# Fitting a nanobody to a peptidylprolyl isomerase

This site on a eukaryotic peptidylprolyl isomerase poses a mixed chemical problem. Aliphatic and aromatic side chains lie among acids, bases and loop backbone, so a nanobody has to cover greasy surface without stranding polar groups.

Target sequence: PQAGDLIKLKYKAYLPSGQMFDSSEGPGRKPIAAKFKKQPILNPGVEEALATMKEGGKRVIQVPPAMAYGEKGIKIETKDGGSEYLVPPNAKLQYELELLSV

Starting nanobody: QVQLQESGGGLVQAGGSLRLSCAASAAISGFYLVGWYRQAPGKERAAAAAALGPFSVYAADSVKGRFTISRDNAKNTVYLQMNSLKPEDTAVYYCAAGRYGDGGYEYWGQGTQVTVSS

In silico complex, binder last:
């Protein structure tokens, strides 16, 4: 895609454990539609991959924590009043990408 | 530089509902990390509910089914709908938002008090 192209993107996103934490698929969901390089698309790792993809292309990428949720990760409250990691520290994420249209 | 301002807190009886609003000073359509944190006296601040991307929303077990995150990008506002409130939901609630990076959340609101009486 070139800057300003309206793209449609399907994706699945996975934690290092293999657990899926986000996806464009499922009930009530649809591919992301965005203007390439004019609107943010998920994270810089995904944007970097899209720059070298073609319409109909599929790619599996690894996104380093610096382009995702960093050294701190993301915590959520537990029942006992503490917290647990929703996204662990220094998580390298896996994205499965499909560029449906350009 | 984005500023976040919470509103909608207050005193409510158990079983009641509140909707918190978080107004952003600039466009937030590209902020895929959105969270509502809360801190009760003597407790650490932790997320009650969070969105980690465009589609998936997570809620702490203690609020699951009762709290819902939503957003209105045209108004640059994030919401937390709180239903079936309990005294243990009493806390200062903070809105947080970000795109990516270390910890994910770049911007935080000042907090709004929610007090649930029995």
């Amino acid at each position: 895609p070139q800057a300003g192209d309206l793209i449609k993107l399907k994706y699945k996103a996975y934690l290092p454990s293999g657990q899926m934490f986000d996806s464009s698929e499922g009930p009530g969901r649809k591919p992301i539609a965005a203007k390439f390089k004019k609107q943010p698309i998920l994270n810089p790792g995904v944007e970097e991959a899209l720059a070298t993809m073609k319409e109909g292309g599929k790619r599996v990428i690894q996104v380093p924590p610096a382009m995702a949720y960093g050294e701190k990760g993301i915590k959520i409250e537990t029942k006992d009043g503490g917290s647990e990691y929703l996204v662990p520290p220094n998580a390298k994420l896996q994205y499965e990408l499909e560029l449906l249209s350009v | 530089q984005v500023q976040l301002q919470e509103s909608g807190g207050g005193l409510v009886q158990a079983g009641g509902s509140l909707r918190l609003s978080c107004a952003a000073s600039a466009a937030i359509s590209g902020f895929y990390l959105v969270g509502w944190y809360r801190q009760a006296p003597g407790k650490e601040r932790a997320a009650a509910a969070a969105a980690l991307g465009p589609f998936s929303v997570y809620a702490a077990d203690s609020v699951k089914g009762r709290f819902t995150i939503s957003r209105d990008n045209a108004k640059n506002t994030v919401y937390l709908q709180m239903n079936s409130l309990k005294p243990e939901d009493t806390a200062v609630y903070y809105c947080a938002a970000g795109r990516y990076g270390d910890g994910g959340y770049e911007y935080w609101g000042q907090g709004t008090q929610v007090t649930v009486s029995s």

All structures and binding effects described here are computed, not measured. Residues are numbered sequentially along each chain, without an antibody numbering scheme. Each candidate is built on and compared with the working design, the best so far, which changes only when a candidate is said to be carried forward.

## 1. p.Val34Met + p.Gly53Asn + p.Ser56Arg

Here p.Val34Met + p.Gly53Asn + p.Ser56Arg is examined. Predicted binding is enhanced, and the candidate is carried forward. In CDR2, Gly53 only grazes the target's Asp22, whereas Asn53 hydrogen-bonds to it and to Tyr11 and rests against Leu42. Arg56 trades serine's hydrogen bonds for a salt bridge with Asp22, though it lies against the like-charged target Arg29. Position 34 in CDR1 makes no lasting contact either way. The pose also shifts, so no single substitution can take the credit.

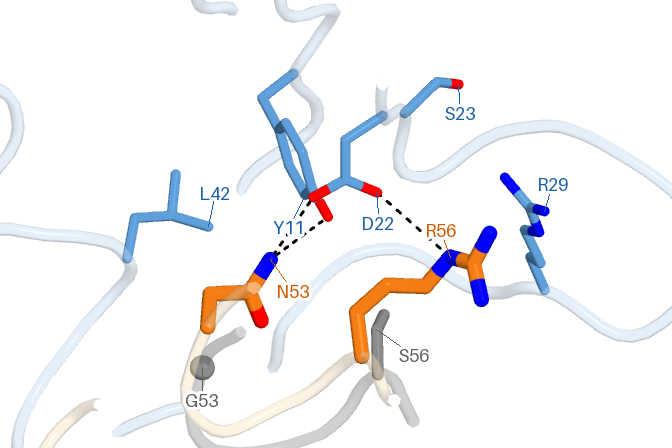
p.Ser56Arg and p.Gly53Asn near target Tyr11, Asp22, Arg29 and Leu42, with the old binder laid onto the new pose (old side chains gray, new orange, target blue). Dashes in these pictures mark polar contacts in a single prediction; the description keeps to bonds found in a majority of the models.

## 2. p.Arg56Lys + p.Gly104Lys

Predicted binding after p.Arg56Lys + p.Gly104Lys deteriorates sharply, and no reliable pose emerges. Lysine preserves the charge at 56. Gly104 in CDR3 had a backbone hydrogen bond to the target's Ala68, an approach that a long side chain might obstruct, but the two effects cannot be separated.

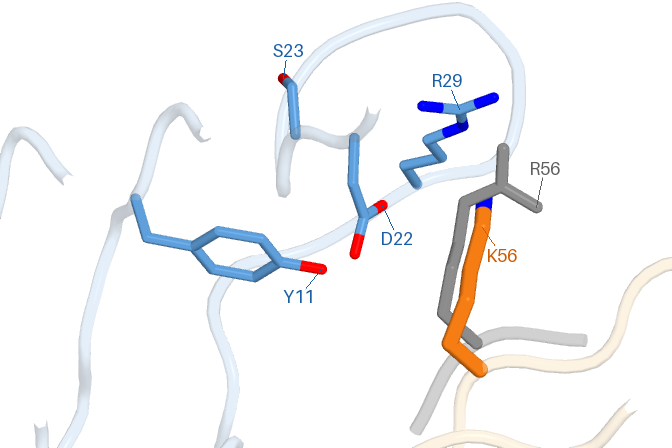
p.Arg56Lys laid onto the earlier pose, beside target Asp22 and Arg29.

## 3. p.Ser29Asp

Expected affinity after p.Ser29Asp: essentially unchanged. Both serine and aspartate at this CDR1 position merely brush the target's Pro40, so the new charge apparently finds nothing to engage.

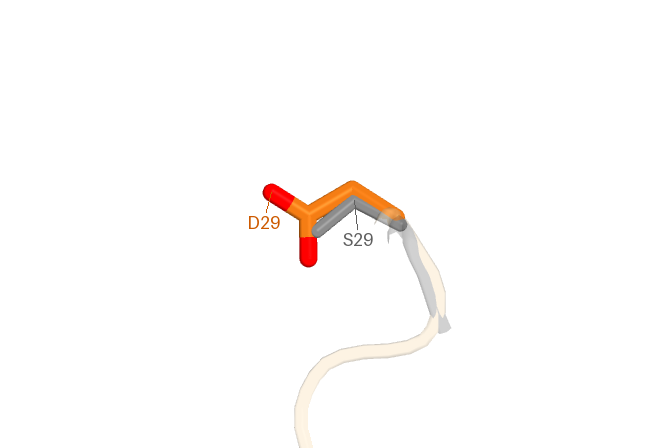
p.Ser29Asp, with no target residue near enough to draw.

## 4. p.Asn53Arg + p.Pro54Leu + p.Tyr100Asn

Modelled binding with p.Asn53Arg + p.Pro54Leu + p.Tyr100Asn worsens greatly, leaving the binder's placement uncertain. The candidate disturbs Asn53's hydrogen bonds, Pro54's packing on target Pro40 and Leu42, and the broad contact of CDR3's Tyr100 with target Pro40, Asn43, Pro44 and Glu47. Any of these could matter.

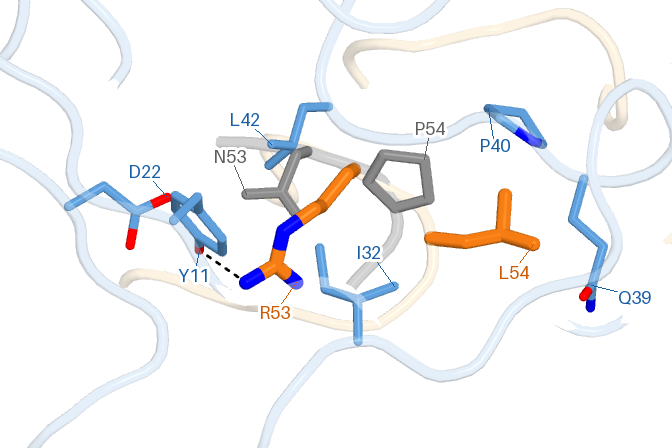
p.Asn53Arg and p.Pro54Leu near target Tyr11, Asp22, Pro40 and Leu42.

## 5. p.Leu33Phe + p.Pro54Val + p.Tyr100Phe

Here p.Leu33Phe + p.Pro54Val + p.Tyr100Phe is examined. Computed binding is diminished. Phe33 in CDR1 still meets the target's Tyr69, but Val54 keeps Pro40 while losing Leu42. Phe100, lacking a hydroxyl, gives up the hydrogen bond to the target's Ile41 backbone and touches only Pro44. The binder's Asn53 also loses its bond to Tyr11, so the cost may be shared.

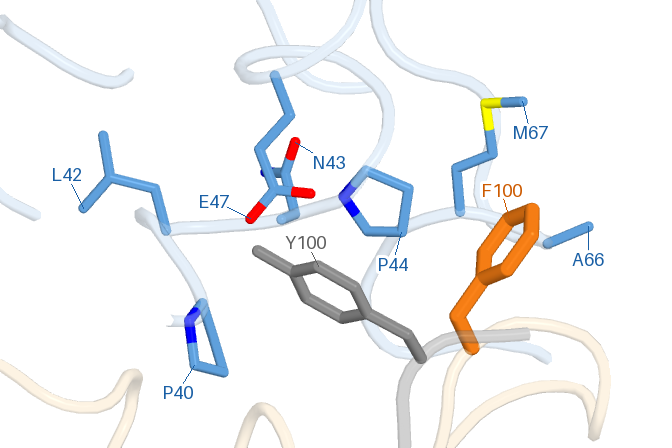
p.Tyr100Phe among target Pro40, Asn43, Pro44 and Glu47.

## 6. p.Tyr58Val + p.Asp102Gly

Predicted binding after p.Tyr58Val + p.Asp102Gly improves, and this becomes the working design. Val58 in CDR2 covers the target's Ile76 and Leu86 as tyrosine did, with less bulk. In CDR3, an aspartate with no stable partner gives way to a glycine that skims target Ala66. A neater fit, removal of an unpaired charge or added loop freedom could each contribute.

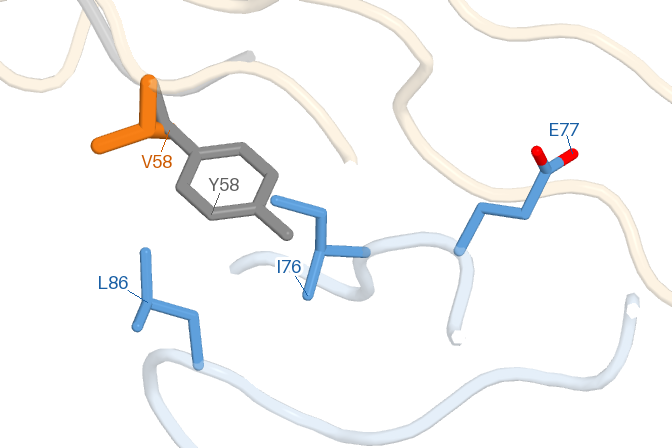
p.Tyr58Val beside target Ile76, Glu77 and Leu86.

## 7. p.Arg56Val

Expected affinity after p.Arg56Val: about the same. Valine forfeits the salt bridge with the target's Asp22 and hardly reaches Tyr11 or Arg29. It also ends the repulsion from Arg29, which may offset the loss.

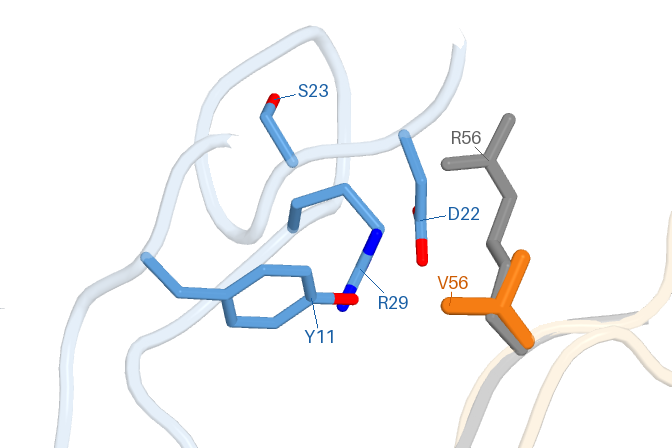
p.Arg56Val near target Tyr11, Asp22 and Arg29.

## 8. p.Val58Phe

Modelled binding with p.Val58Phe worsens. The ring adds the target's Ile74 to Ile76 and Leu86, while the binder's Tyr32 slips off Leu42. Together with the earlier replacement of tyrosine, this suggests that a compact side chain suits the patch better, even though a ring touches more of it.

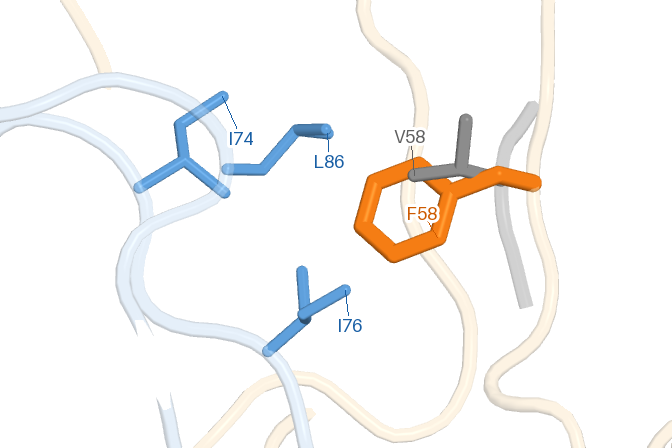
p.Val58Phe against target Ile74, Ile76 and Leu86.

## 9. p.Leu52Thr

Here p.Leu52Thr is examined. Predicted binding is severely diminished, with no dependable pose. Leu52 in CDR2 lies against the target's Asp22 and Leu86 while its backbone hydrogen-bonds to Tyr69. Shorter, polar and branched near the backbone, threonine probably cannot fill that space.

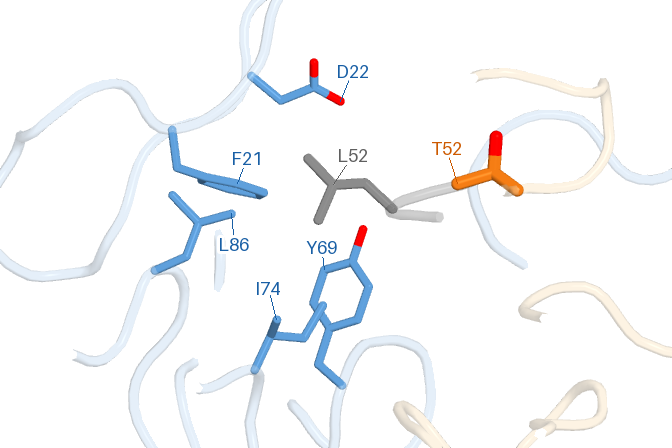
p.Leu52Thr laid onto the earlier pose, among target Asp22, Tyr69 and Leu86.

## 10. p.Asn53Arg + p.Tyr100Leu

Computed binding after p.Asn53Arg + p.Tyr100Leu deteriorates markedly. Arg53 keeps a hydrogen bond to the target's Tyr11 and forms a salt bridge with Asp22, but leaves Leu42. Leu100 retains packing on target Pro40, Asn43 and Pro44 while losing tyrosine's hydrogen bonds to Glu47 and the Asn43 backbone. The new ion pair does not make up for the combined disruption.

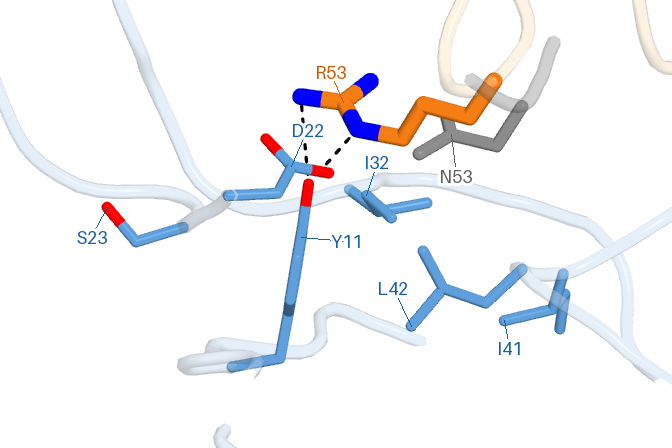
p.Asn53Arg near target Tyr11, Asp22 and Leu42.

## 11. p.Tyr32Met

Expected affinity after p.Tyr32Met: comparable. Tyr32 in CDR1 packs against the target's Leu42 and hydrogen-bonds to its backbone, whereas methionine simply leans on Asn43. The tyrosine's contacts thus seem to bring little net benefit.

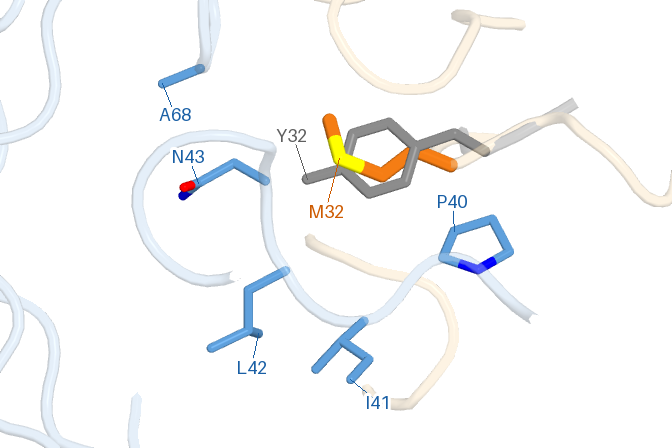
p.Tyr32Met beside target Leu42 and Asn43.

## 12. p.Leu33Phe + p.Asn53Asp

Modelled binding with p.Leu33Phe + p.Asn53Asp worsens considerably. Phe33 moves from the target's Tyr69 to Ile74. Asp53 stays on target Leu42 but loses the hydrogen bonds to Tyr11 and Asp22. Swapping an amide donor for a negative charge beside Asp22 is a plausible cause, although Phe33 may share the blame.

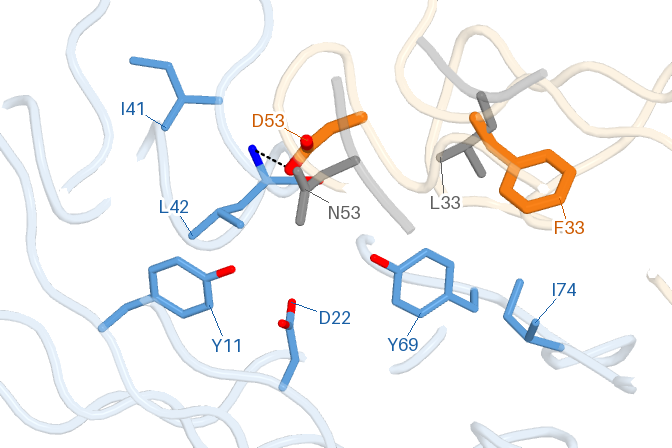
p.Asn53Asp and p.Leu33Phe with target Tyr11, Asp22, Leu42, Tyr69 and Ile74.

## 13. p.Gly104Leu

Here p.Gly104Leu is examined. Predicted binding is diminished. Leucine gains packing on the target's Ala68 and Tyr69, but the backbone hydrogen bond to Ala68 disappears, as does that between binder Gly103 and target Ala66. Glycine probably lets the backbones approach more closely, which would also fit the lysine result.

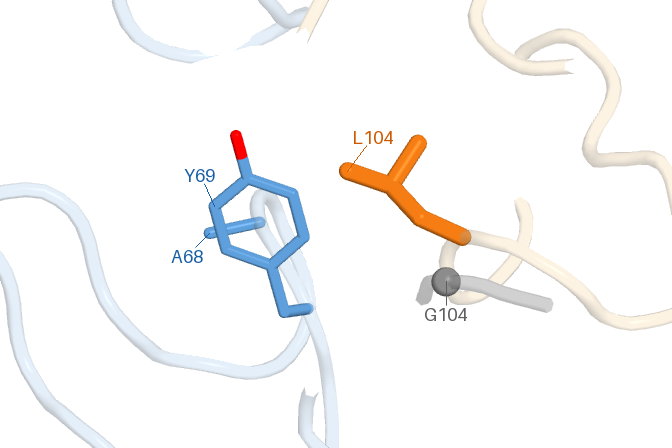
p.Gly104Leu against target Ala68 and Tyr69.

## 14. p.Phe55His + p.Arg56His + p.Gly103Thr

Computed binding after p.Phe55His + p.Arg56His + p.Gly103Thr remains comparable. His55 in CDR2 preserves ring packing on the target's Ile32 and Ile41, and its backbone bonds to Arg29. His56 replaces the salt bridge to target Asp22 with a hydrogen bond. Thr103 still bonds to the target's Ala66 backbone but loses Gly70. These modest exchanges appear to balance.

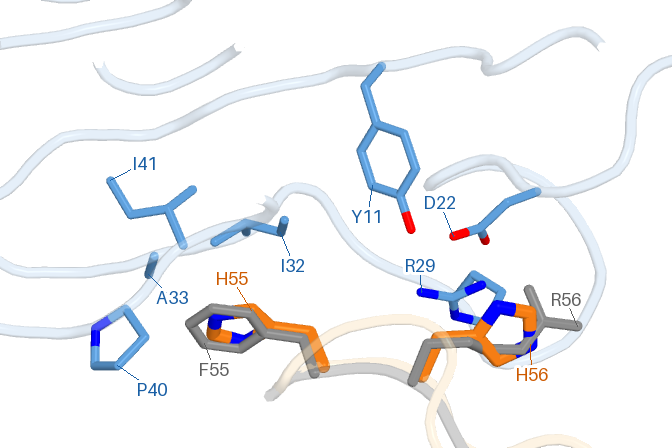
p.Phe55His and p.Arg56His near target Asp22, Arg29, Ile32 and Ile41.

## 15. p.Phe55Gly

Expected affinity after p.Phe55Gly: reduced. Without the ring, this position no longer touches the target's Ile32 and Ile41. Since a candidate with histidine held its ground, covering these isoleucines seems to matter more than which ring does it.

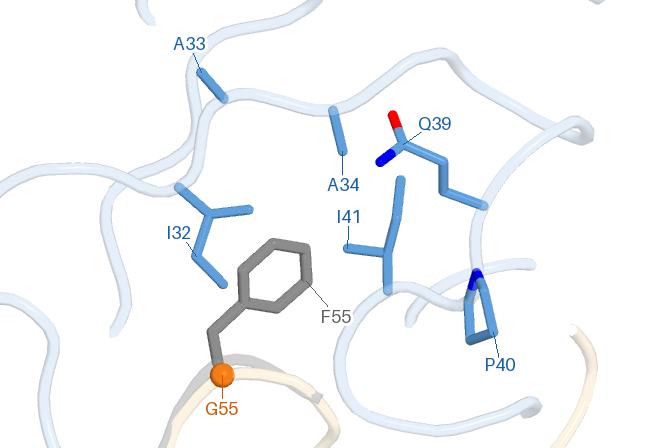
p.Phe55Gly near target Ile32 and Ile41.

## 16. p.Tyr32Ser

Modelled binding with p.Tyr32Ser improves, and the substitution is carried forward. Serine abandons the target's Leu42 and only just reaches Pro40. The contacts do not explain the gain; perhaps a small residue eases crowding that both tyrosine and methionine impose.

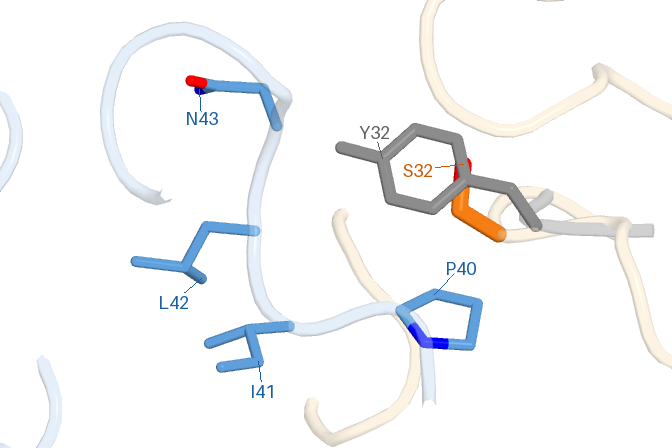
p.Tyr32Ser near target Pro40 and Leu42.

## 17. p.Pro54Gly

Here p.Pro54Gly is examined. Predicted binding is greatly diminished. Packing on the target's Pro40 vanishes, and the neighbours suffer too: binder Leu52 loses Asp22 while picking up Ile74, Asn53 loses Tyr11, and Phe55 loses Ile41. Proline's rigidity probably organizes CDR2, consistent with the poorer leucine and valine candidates.

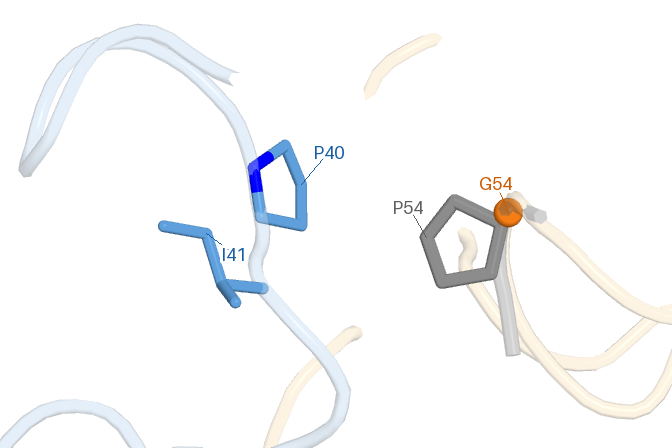
p.Pro54Gly beside target Pro40 and Ile41.

## 18. p.Asn53Val + p.Gly103Ser

Computed binding after p.Asn53Val + p.Gly103Ser deteriorates steeply, and the model finds no convincing pose. Valine cannot reproduce asparagine's hydrogen bonds to the target's Tyr11 and Asp22, and serine may disturb backbone pairing with Ala66 and Gly70. Because a candidate with Thr103 was tolerated, position 53 is the likelier cause.

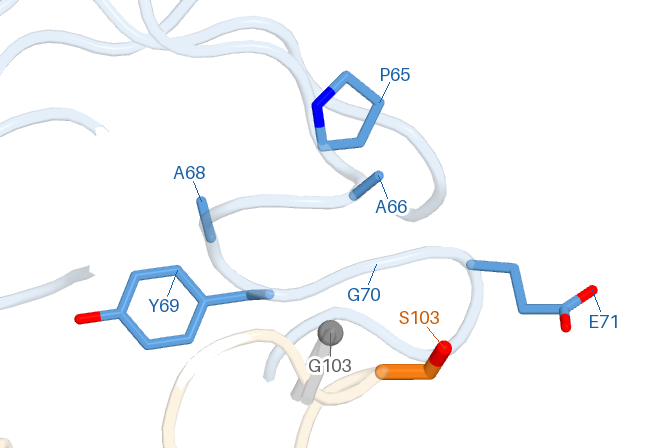
p.Gly103Ser near target Ala66, Ala68 and Gly70.

## 19. p.Ala51Ser + p.Arg56Gly

Expected affinity after p.Ala51Ser + p.Arg56Gly: reduced. Position 51 in CDR2 scarcely meets the target's Ile74 before or after, and Gly56 loses the salt bridge to Asp22. Valine lost that bridge without penalty, so a looser loop or the new hydroxyl at 51 is a more likely explanation.

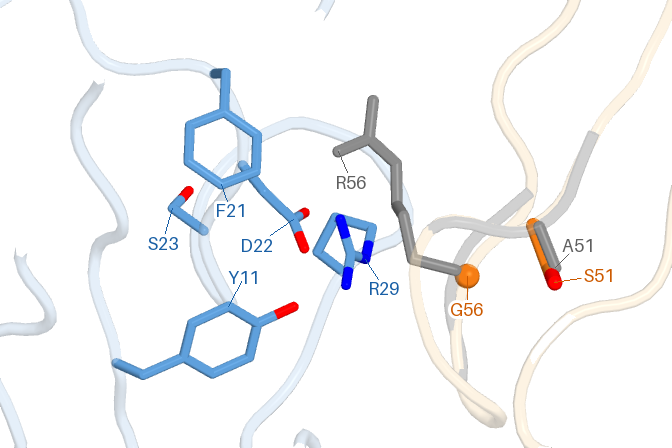
p.Arg56Gly and p.Ala51Ser near target Phe21, Asp22 and Arg29.

## The resulting design

The best design is candidate 16, carrying p.Tyr32Ser + p.Val34Met + p.Gly53Asn + p.Ser56Arg + p.Tyr58Val + p.Asp102Gly. It is predicted to bind far better than the starting nanobody, with a confidently modelled interface.

Final sequence: QVQLQESGGGLVQAGGSLRLSCAASAAISGFSLMGWYRQAPGKERAAAAAALNPFRVVAADSVKGRFTISRDNAKNTVYLQMNSLKPEDTAVYYCAAGRYGGGGYEYWGQGTQVTVSS

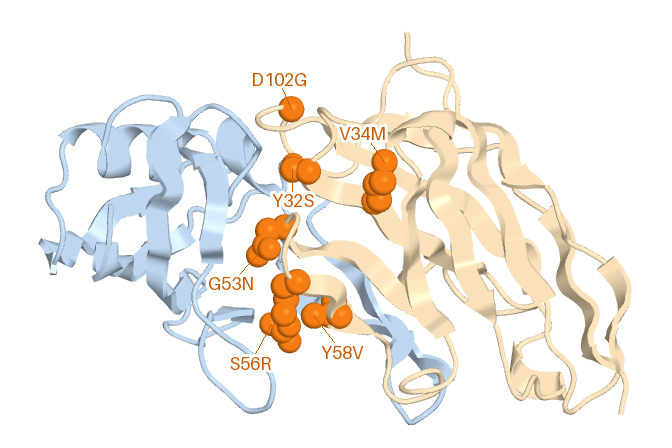
The whole final complex, with the target pale blue, the binder pale orange and side chains that differ from the start as orange spheres.

## What this target wants from a binder

The predictions favor a firmly shaped CDR2: leucine at 52 against the target's Leu86, proline at 54 on Pro40, and a ring at 55 over Ile32 and Ile41. They also favor asparagine at 53, bonding to target Tyr11 and Asp22, although it was only ever changed alongside other residues. Position 56 accepts arginine, valine or histidine, so its salt bridge appears optional. Small side chains are preferred at 32 and 58.

In CDR3, the models favor glycine at 104 for backbone pairing with the target's Ala68 and, less conclusively, tyrosine at 100 for packing and hydrogen bonds around Asn43 and Glu47. The framework contacts, including binder Arg38 with target Glu77 and binder Glu44 with target Lys75, were not varied.

The changes to avoid, by these predictions, are glycine at 54 or 55, threonine at 52, bulk at 58 or 104, and probably charge at 53. An extra contact is not enough to justify a substitution that disturbs the loop around it.